# Mutations at the interface of a minibinder and an Inhella PilZ domain-containing protein

## The covered surface

The binder covers a patch of strands and loops on a PilZ domain-containing protein from Inhella. The patch is rich in leucine and proline, with arginines at its edges. All complexes described here are models, and every binding outcome is a prediction drawn from them, not a measurement.

Target sequence: MGRSAGAPRPPPPAQNGACSRESHKSMESIALREQRAHDRRPLRTQVELLLPGRPPLPMRTTDISLSGIGLLASANPPMGLRVGLRLRLPNPLSPSGPPTVFELQAVVRHSVFSRSEGAYRIGMQFQQPSDKLLVAIGNYIAG

Starting binder, 67 residues: SLEEVLREAREEIERHLSGQAANYAVSAIEQEFRERGEGSFRSYEEMRREIMEAAREQIEAAKRAAQ

Backbone model:
């Protein structure tokens, strides 16, 4: 039921040629929900990168979405490397409380050197994120 | 055994890389070959050859990225 309208210019897509879903509801409302599923918010905090047999490595984040997290790294990890992350995520619904700590798995999906930052910008995709993590990320992005 | 060859690969990597580049390369090799398992190879010699070649590829890739 949904994308019956058939023709309007899609809402502003992620420029991926588009999988915009146009529902029988307001097409703008549906596009906003899909855009929120891909929305990124800046996140400037420390996480720990976890590799078996190695001490936790503190790293800085750049941004977060429901699907993944951006990091800055001094060395270039291989594509497809799986890592653990220990993430401390602020909770805007309890701003005076401590951040919630999550341990999660992620995989390296892209890496590019940034001359302005003197570091690799690494995009990580979450692997099987828990429902609690997804709720916390959604709250962070909305808040 | 698989773990003995992985230790050799780690030592080779650590002769040529240091710091986090070495940690990434070692972890990538360990992840790949532990998932495949020792039984995926026809012989110890084949296993060792493939793992050590992969380790050298990781070393070269890390050196290219550092340039």
């Amino acid at each position: 039921m949904g994308r019956s309208a058939g023709a309007p210019r899609p809402p502003p897509p992620a420029q991926n040629g588009a999988c915009s879903r146009e529902s029988h509801k307001s097409m703008e409302s549906i596009a906003l929900r899909e855009q929120r599923a891909h929305d990124r918010r800046p996140l400037r905090t420390q996480v720990e990168l976890l590799l078996p047999g190695r001490p936790p490595l503190p790293m800085r984040t750049t941004d977060i979405s429901l699907s993944g997290i951006g990091l800055l790294a001094s060395a270039n990890p291989p594509m497809g490397l799986r890592v653990g992350l220990r993430l401390r995520l602020p909770n805007p619904l309890s701003p005076s409380g401590p951040p919630t700590v999550f341990e999660l798995q992620a995989v390296v999906r892209h890496s590019v050197f940034s001359r302005s930052e003197g570091a690799y910008r690494i995009g990580m995709q979450f692997q099987q994120p828990s429902d609690k993590l997804l709720v916390a990320i959604g709250n962070y992005i909305a808040g | 055994s698989l773990e003995e060859v992985l230790r050799e690969a780690r030592e080779e990597i650590e002769r040529h890389l240091s710091g986090q580049a070495a940690n990434y390369a070692v972890s990538a090799i360990e992840q790949e070959f532990r998932e495949r398992g020792e039984g995926s190879f026809r012989s110890y010699e084949e296993m060792r050859r493939e793992i050590m070649e992969a380790a050298r590829e990781q070393i070269e890739a890390a050196k290219r990225a550092a340039q």

Most starting contacts come from the binder's helix 2, where Tyr24 lies against target Leu51, Ala75 to Pro78, and Leu81. From helix 3, Gln58 meets target Pro78, and Ala65 makes a backbone hydrogen bond to target Tyr120. Each step mutates the baseline, the best binder so far, and is compared with it.

## Helix 2 and the flanking arginines

Step 1 changes Asn23 to Asp, Ala28 to Ile and Ala66 to Met, and the variant underperforms heavily in silico. Asn23 hydrogen-bonds to target Arg54, while Ala28 grazes target Pro78 and Leu81, and Ala66 grazes target Tyr120. Aspartate might seem a natural partner for arginine, but the variant cannot be placed reliably, and no single mutation can be blamed.

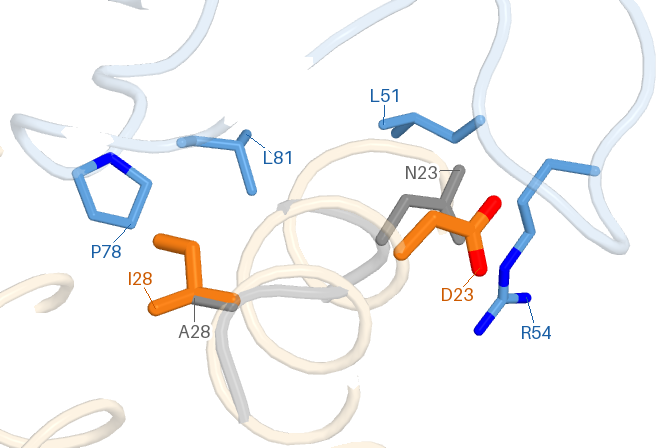
Asn23 to Asp and Ala28 to Ile, overlaid on the baseline pose near target Leu51, Arg54, Pro78 and Leu81, with old side chains gray, new ones orange and target residues blue. Dashes in these pictures mark polar contacts in a single prediction; a bond that most other predictions lack is treated as absent in the text.

In step 2, Gln31 to His is predicted to destabilize the complex severely. Gln31 rests on target Arg82 and hydrogen-bonds to its backbone, whereas the histidine variant has no dependable binding mode. A shorter, stiffer side chain may be unable to reach that backbone.

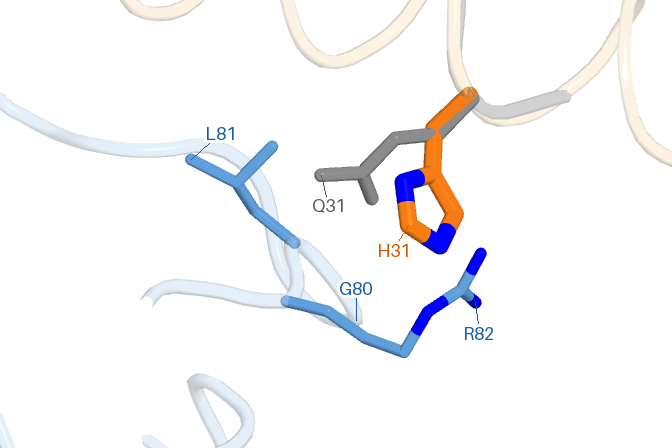
Gln31 to His, overlaid on the baseline pose beside target Gly80, Leu81 and Arg82.

Step 3, Asn23 to Ala, is superior by the score and becomes the baseline. Alanine gives up the hydrogen bond to target Arg54 but still touches it. Binder Gln20 gains contact with target Ser74 and hydrogen bonds to the backbones of Ser74 and Ala75, while Tyr24 leaves target Leu51. The small, helix-favoring residue may let helix 2 settle better against the target loop.

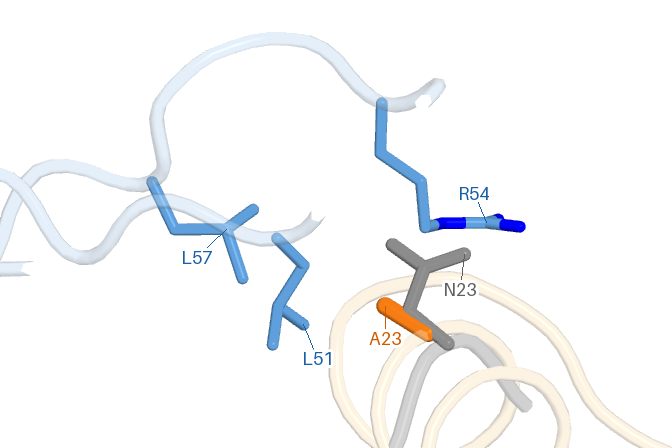
Asn23 to Ala with target Leu51, Arg54 and Leu57.

Step 4 combines Gln20 to Lys, Ala23 to Leu and Ser27 to Asp. The result is far inferior by the score, and its placement is uncertain. Lysine cannot reproduce the amide's bonding to target Ser74 and Ala75, leucine adds bulk beside target Arg54, and aspartate brings charge to the position facing target Leu51. Any of these could contribute.

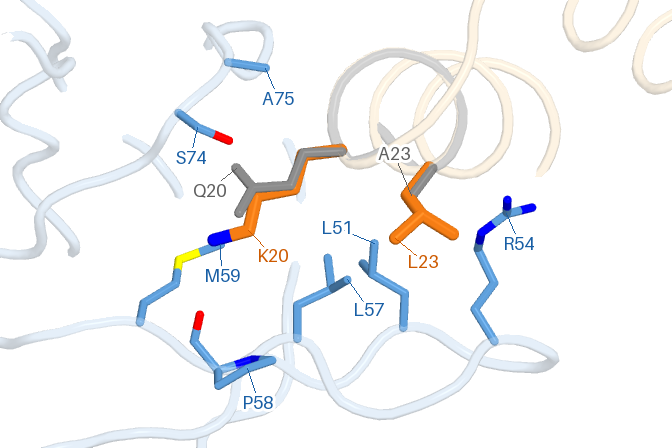
Gln20 to Lys and Ala23 to Leu, overlaid on the baseline pose near target Arg54, Leu57, Ser74 and Ala75.

## The hydrophobic center and its surroundings

Tyr24 to Phe, in step 5, leaves the score essentially unchanged and is not retained. Both rings contact target Ala75, Pro77 and Leu81, but phenylalanine trades Asn76 and Pro78 for Leu49, Met59 and Ala73. Binder Gln20 picks up target Met59 and loses its bond to the Ala75 backbone. The hydroxyl appears dispensable in this largely nonpolar site.

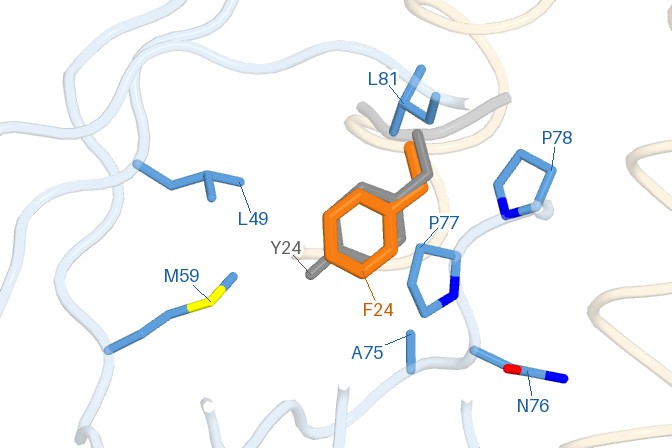
Tyr24 to Phe among target Leu49, Met59, Ala75, Pro77 and Leu81.

Step 6 changes Ala28 to Trp, which outperforms the baseline in silico and is carried forward. Alanine scarcely reaches target Pro78 and Leu81, whereas tryptophan lies against both and against Gly80. Its broad ring probably covers nonpolar surface that a methyl group leaves exposed.

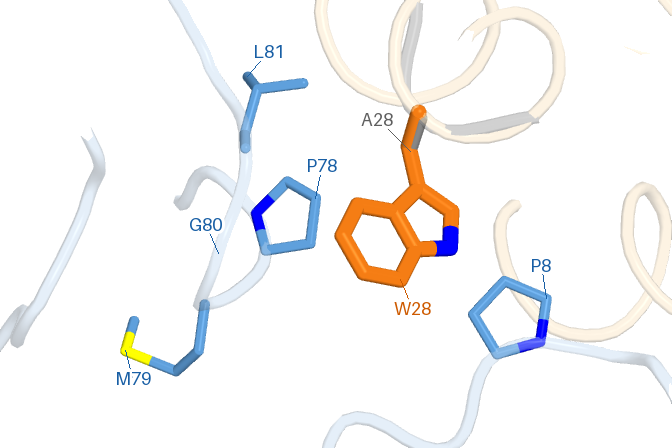
Ala28 to Trp near target Pro78, Gly80 and Leu81, with the previous binder overlaid on the new pose.

Step 7 introduces Gln20 to Met, Tyr24 to Val and Glu50 to Tyr, and is predicted to destabilize the complex greatly. The binder shifts. Met20 touches target Met59, Ala73 and Ala75 but lacks the glutamine's hydrogen bonds. Val24 keeps target Pro77 and Leu81 and adds Pro78, losing Met59, Ala75 and Asn76. Position 50, formerly without a stable contact, reaches target Pro8. The new nonpolar contacts seem a poor exchange for the amide and the ring.

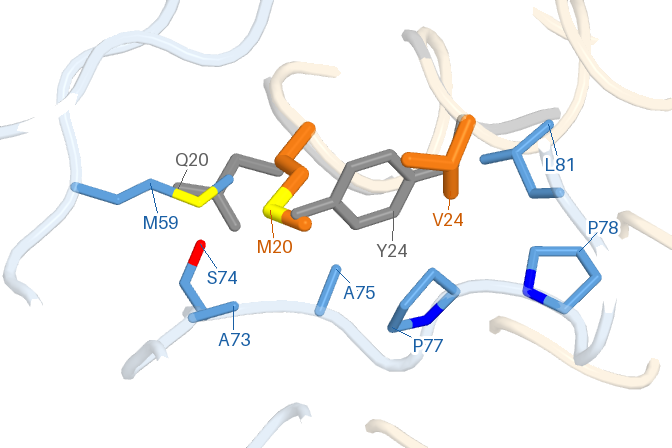
Tyr24 to Val and Gln20 to Met with target Met59, Ser74, Ala75, Pro77 and Leu81.

In step 8, Glu50 to Gln, Glu57 to Ile and Gln58 to Met together underperform by a wide margin in silico. No reliable pose emerges. Of these helix 3 residues, only Gln58 has even a glancing contact, with target Pro78, so the contacts do not explain the loss.

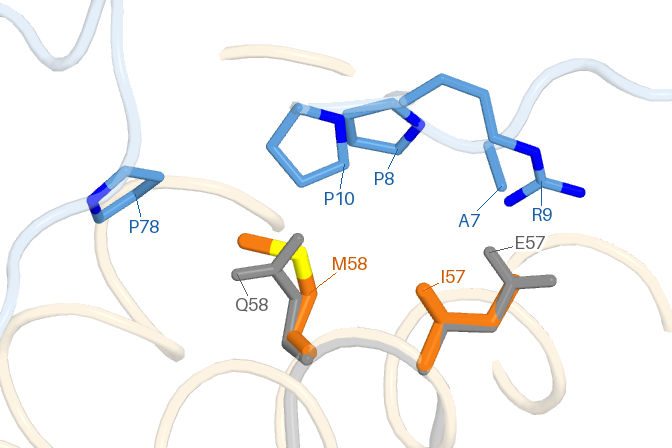
Gln58 to Met and Glu57 to Ile, overlaid on the baseline pose near target Pro8, Arg9 and Pro78.

Step 9 makes Gln20 to Met, Arg36 to Leu and Glu46 to Gln, and is inferior by the score. Positions 36 and 46 have no lasting target contact before or after. The binder moves, and Met20 touches only target Ala75. The lost hydrogen bonds to target Ser74 and Ala75 are a plausible cause, although the methionine is never tested alone.

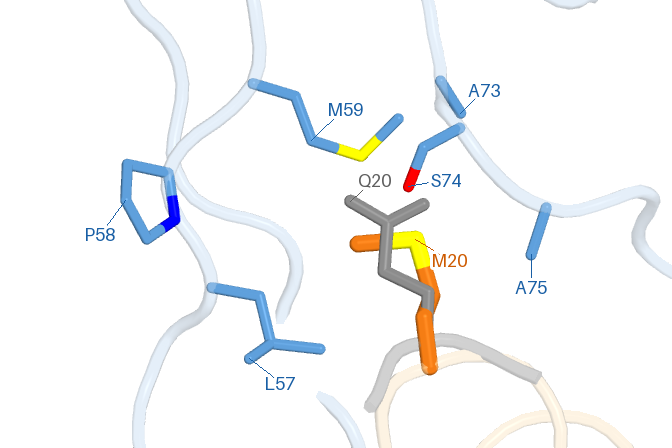
Gln20 to Met with target Met59, Ala73, Ser74 and Ala75.

Step 10 joins Trp28 to Tyr, Gln31 to His and Glu35 to Asp, a set that underperforms badly in silico. It shrinks the ring over target Pro78 and Leu81 and shortens both partners of target Arg82, including the salt-bridging Glu35. The variant cannot be positioned with confidence. Because His31 alone is very unfavorable in step 2, little can be concluded about the other two mutations.

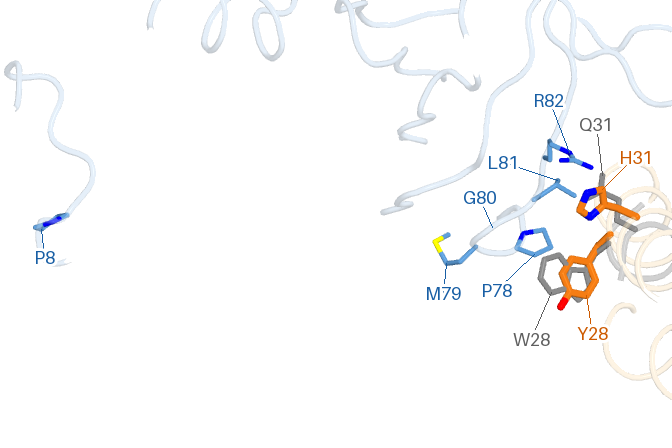
Trp28 to Tyr and Gln31 to His near target Pro78, Gly80, Leu81 and Arg82.

With Trp28 to Met, step 11 is predicted to destabilize the complex sharply. The contacts with target Pro78, Gly80 and Leu81 give way to an uncertain binding mode. Hydrophobicity alone seems insufficient, and a flat, rigid ring may matter. Earlier baselines manage with alanine here, so the loss of ring contacts cannot be the whole explanation.

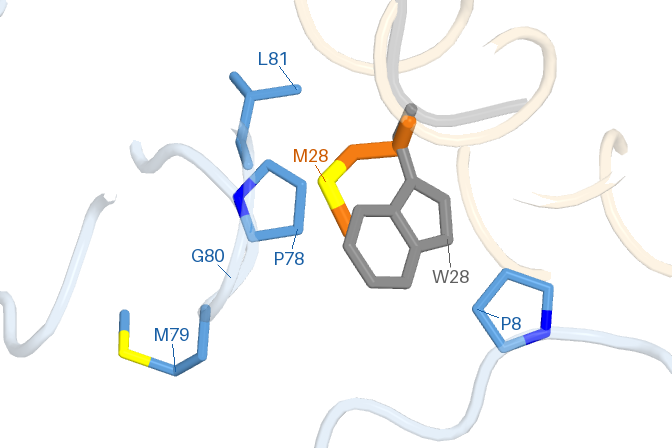
Trp28 to Met, overlaid on the baseline pose near target Pro78, Gly80 and Leu81.

Step 12, Tyr24 to Leu, is far inferior by the score. Leucine keeps target Met59 but exchanges Ala75, Asn76, Pro77 and Leu81 for Leu57 and Ala73. As the binder shifts, Gln20 loses its backbone bonds to target Ser74 and Ala75 and bonds to the Pro58 backbone instead. Binder Trp28 and Glu32 gain target Pro77 and Pro78, respectively. Together with the valine variant, this suggests that an aromatic ring at position 24 helps hold the helix in place.

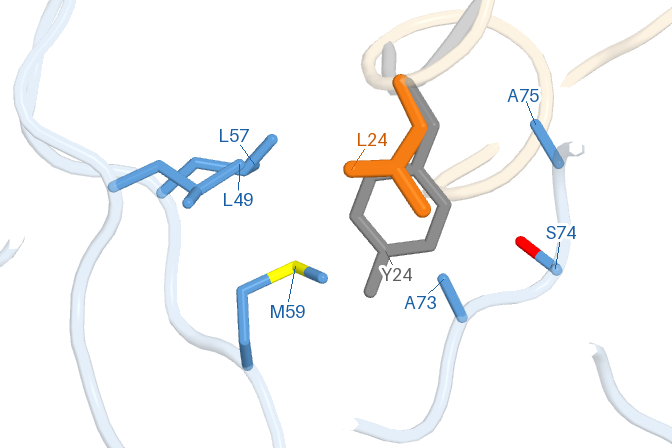
Tyr24 to Leu near target Leu57, Met59, Ala73 and Ala75, with the baseline overlaid on the new pose.

Step 13 brings together Glu4 to Asp, Tyr24 to Phe and Glu57 to Ala. It outperforms the baseline in silico, and all three mutations are kept. Phe24 trades target Asn76 for Ala73 while retaining Met59, Ala75, Pro77 and Leu81, and binder Gln20 loses its bond to target Ala75. Positions 4 and 57 make no persistent target contact in either form. Phenylalanine alone is neutral in step 5, before Trp28 is present, so the gain cannot be assigned to one mutation.

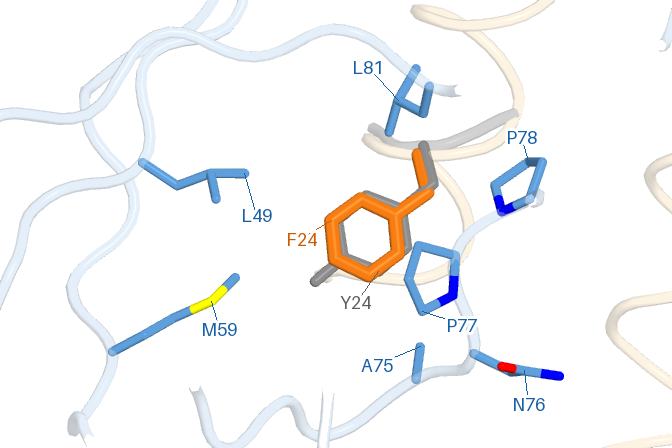
Tyr24 to Phe with target Met59, Ala75, Asn76, Pro77 and Leu81.

## The rim of the helix 2 footprint

In step 14, Glu32 to Tyr underperforms markedly in silico. Glu32 has no regular target partner, whereas tyrosine reaches target Pro78 and Leu81, which binder Trp28 already covers. The binder is displaced: Ala23 and Phe24 gain target Leu57, and Trp28 gains target Leu49. Meanwhile Gln20 loses its hydrogen bonds to target Ser74, and binder Glu14 loses a salt bridge with target Arg54. The added ring may compete for occupied surface at the expense of these polar contacts.

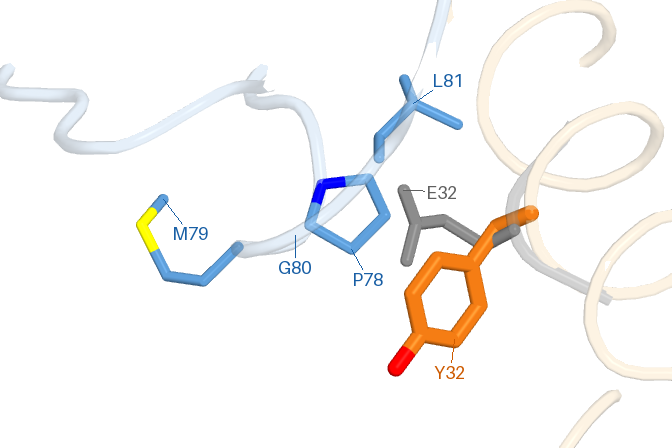
Glu32 to Tyr near target Pro78 and Leu81, with the baseline overlaid on the new pose.

Step 15 changes Gln31 to Arg, Glu32 to Asp and Glu35 to Ser, and is predicted to destabilize the complex substantially. Arg31 preserves the contact and backbone hydrogen bond with target Arg82, and position 32 still has no steady partner. Ser35 loses the salt bridge to Arg82. The pose changes, loosening binder Gln20 from target Ser74 and Ala23 from target Arg54. Removing negative charge while adding positive charge beside an arginine is probably unfavorable, though neither effect is isolated.

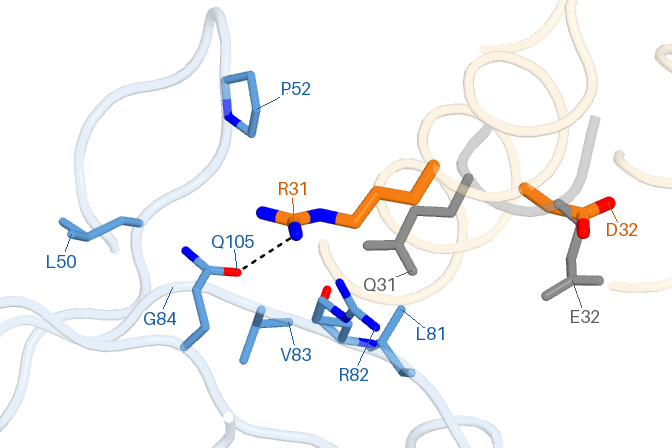
Gln31 to Arg and Glu32 to Asp near target Leu81, Arg82 and Val83.

Ala21 to Ile, in step 16, is much inferior by the score. Alanine only brushes target Ala75, and the isoleucine variant finds no convincing pose. A bulky, β-branched side chain may crowd the loop between the sites held by binder Gln20 and Phe24.

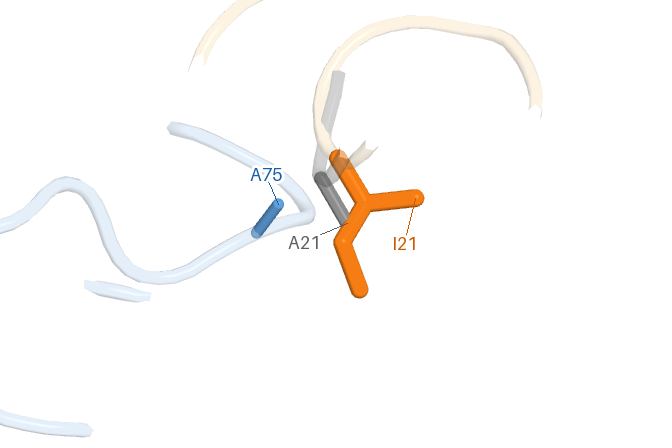
Ala21 to Ile, overlaid on the baseline pose beside target Ala75.

## What the predictions favor

The best design is that of step 13, carrying Glu4 to Asp, Asn23 to Ala, Tyr24 to Phe, Ala28 to Trp and Glu57 to Ala. It far outperforms the starting binder in silico, and its interface is modeled with confidence.

Final binder: SLEDVLREAREEIERHLSGQAAAFAVSWIEQEFRERGEGSFRSYEEMRREIMEAARAQIEAAKRAAQ

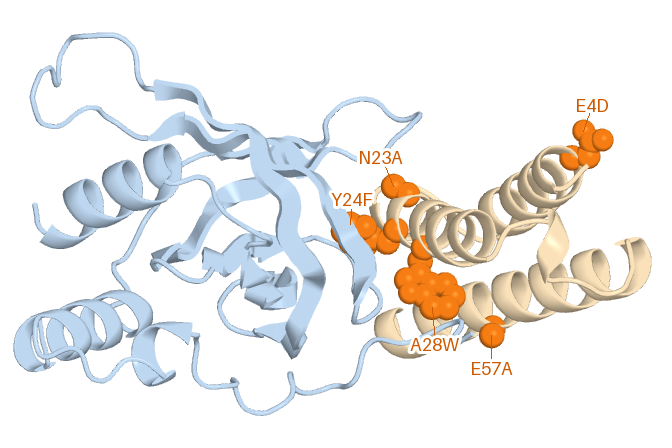
The whole final complex, with the target pale blue, the binder pale orange and side chains that differ from the start as orange spheres.

The predictions favor two aromatic residues on binder helix 2: Phe or Tyr at position 24, against target Met59, Ala75, Pro77 and Leu81, and Trp at 28, over target Pro78 and Leu81. They also favor alanine at 21 and 23, beside target Ala75 and Arg54.

Polar contacts frame this center. Binder Gln20 hydrogen-bonds to target Ser74, while Gln31 and Glu35 hold target Arg82 through a backbone hydrogen bond and a salt bridge. Support for Gln20 and Glu35 comes only from combined mutations. The model also pairs binder Glu14, Ser27 and Ala65 with target Arg54, Leu51 and Tyr120, respectively, but none is tested individually.

The predictions argue against aliphatic replacements for either ring, isoleucine at 21, histidine at 31 and tyrosine at 32. On this surface, extra nonpolar contact appears to help only when the surrounding hydrogen bonds and salt bridges stay largely in place.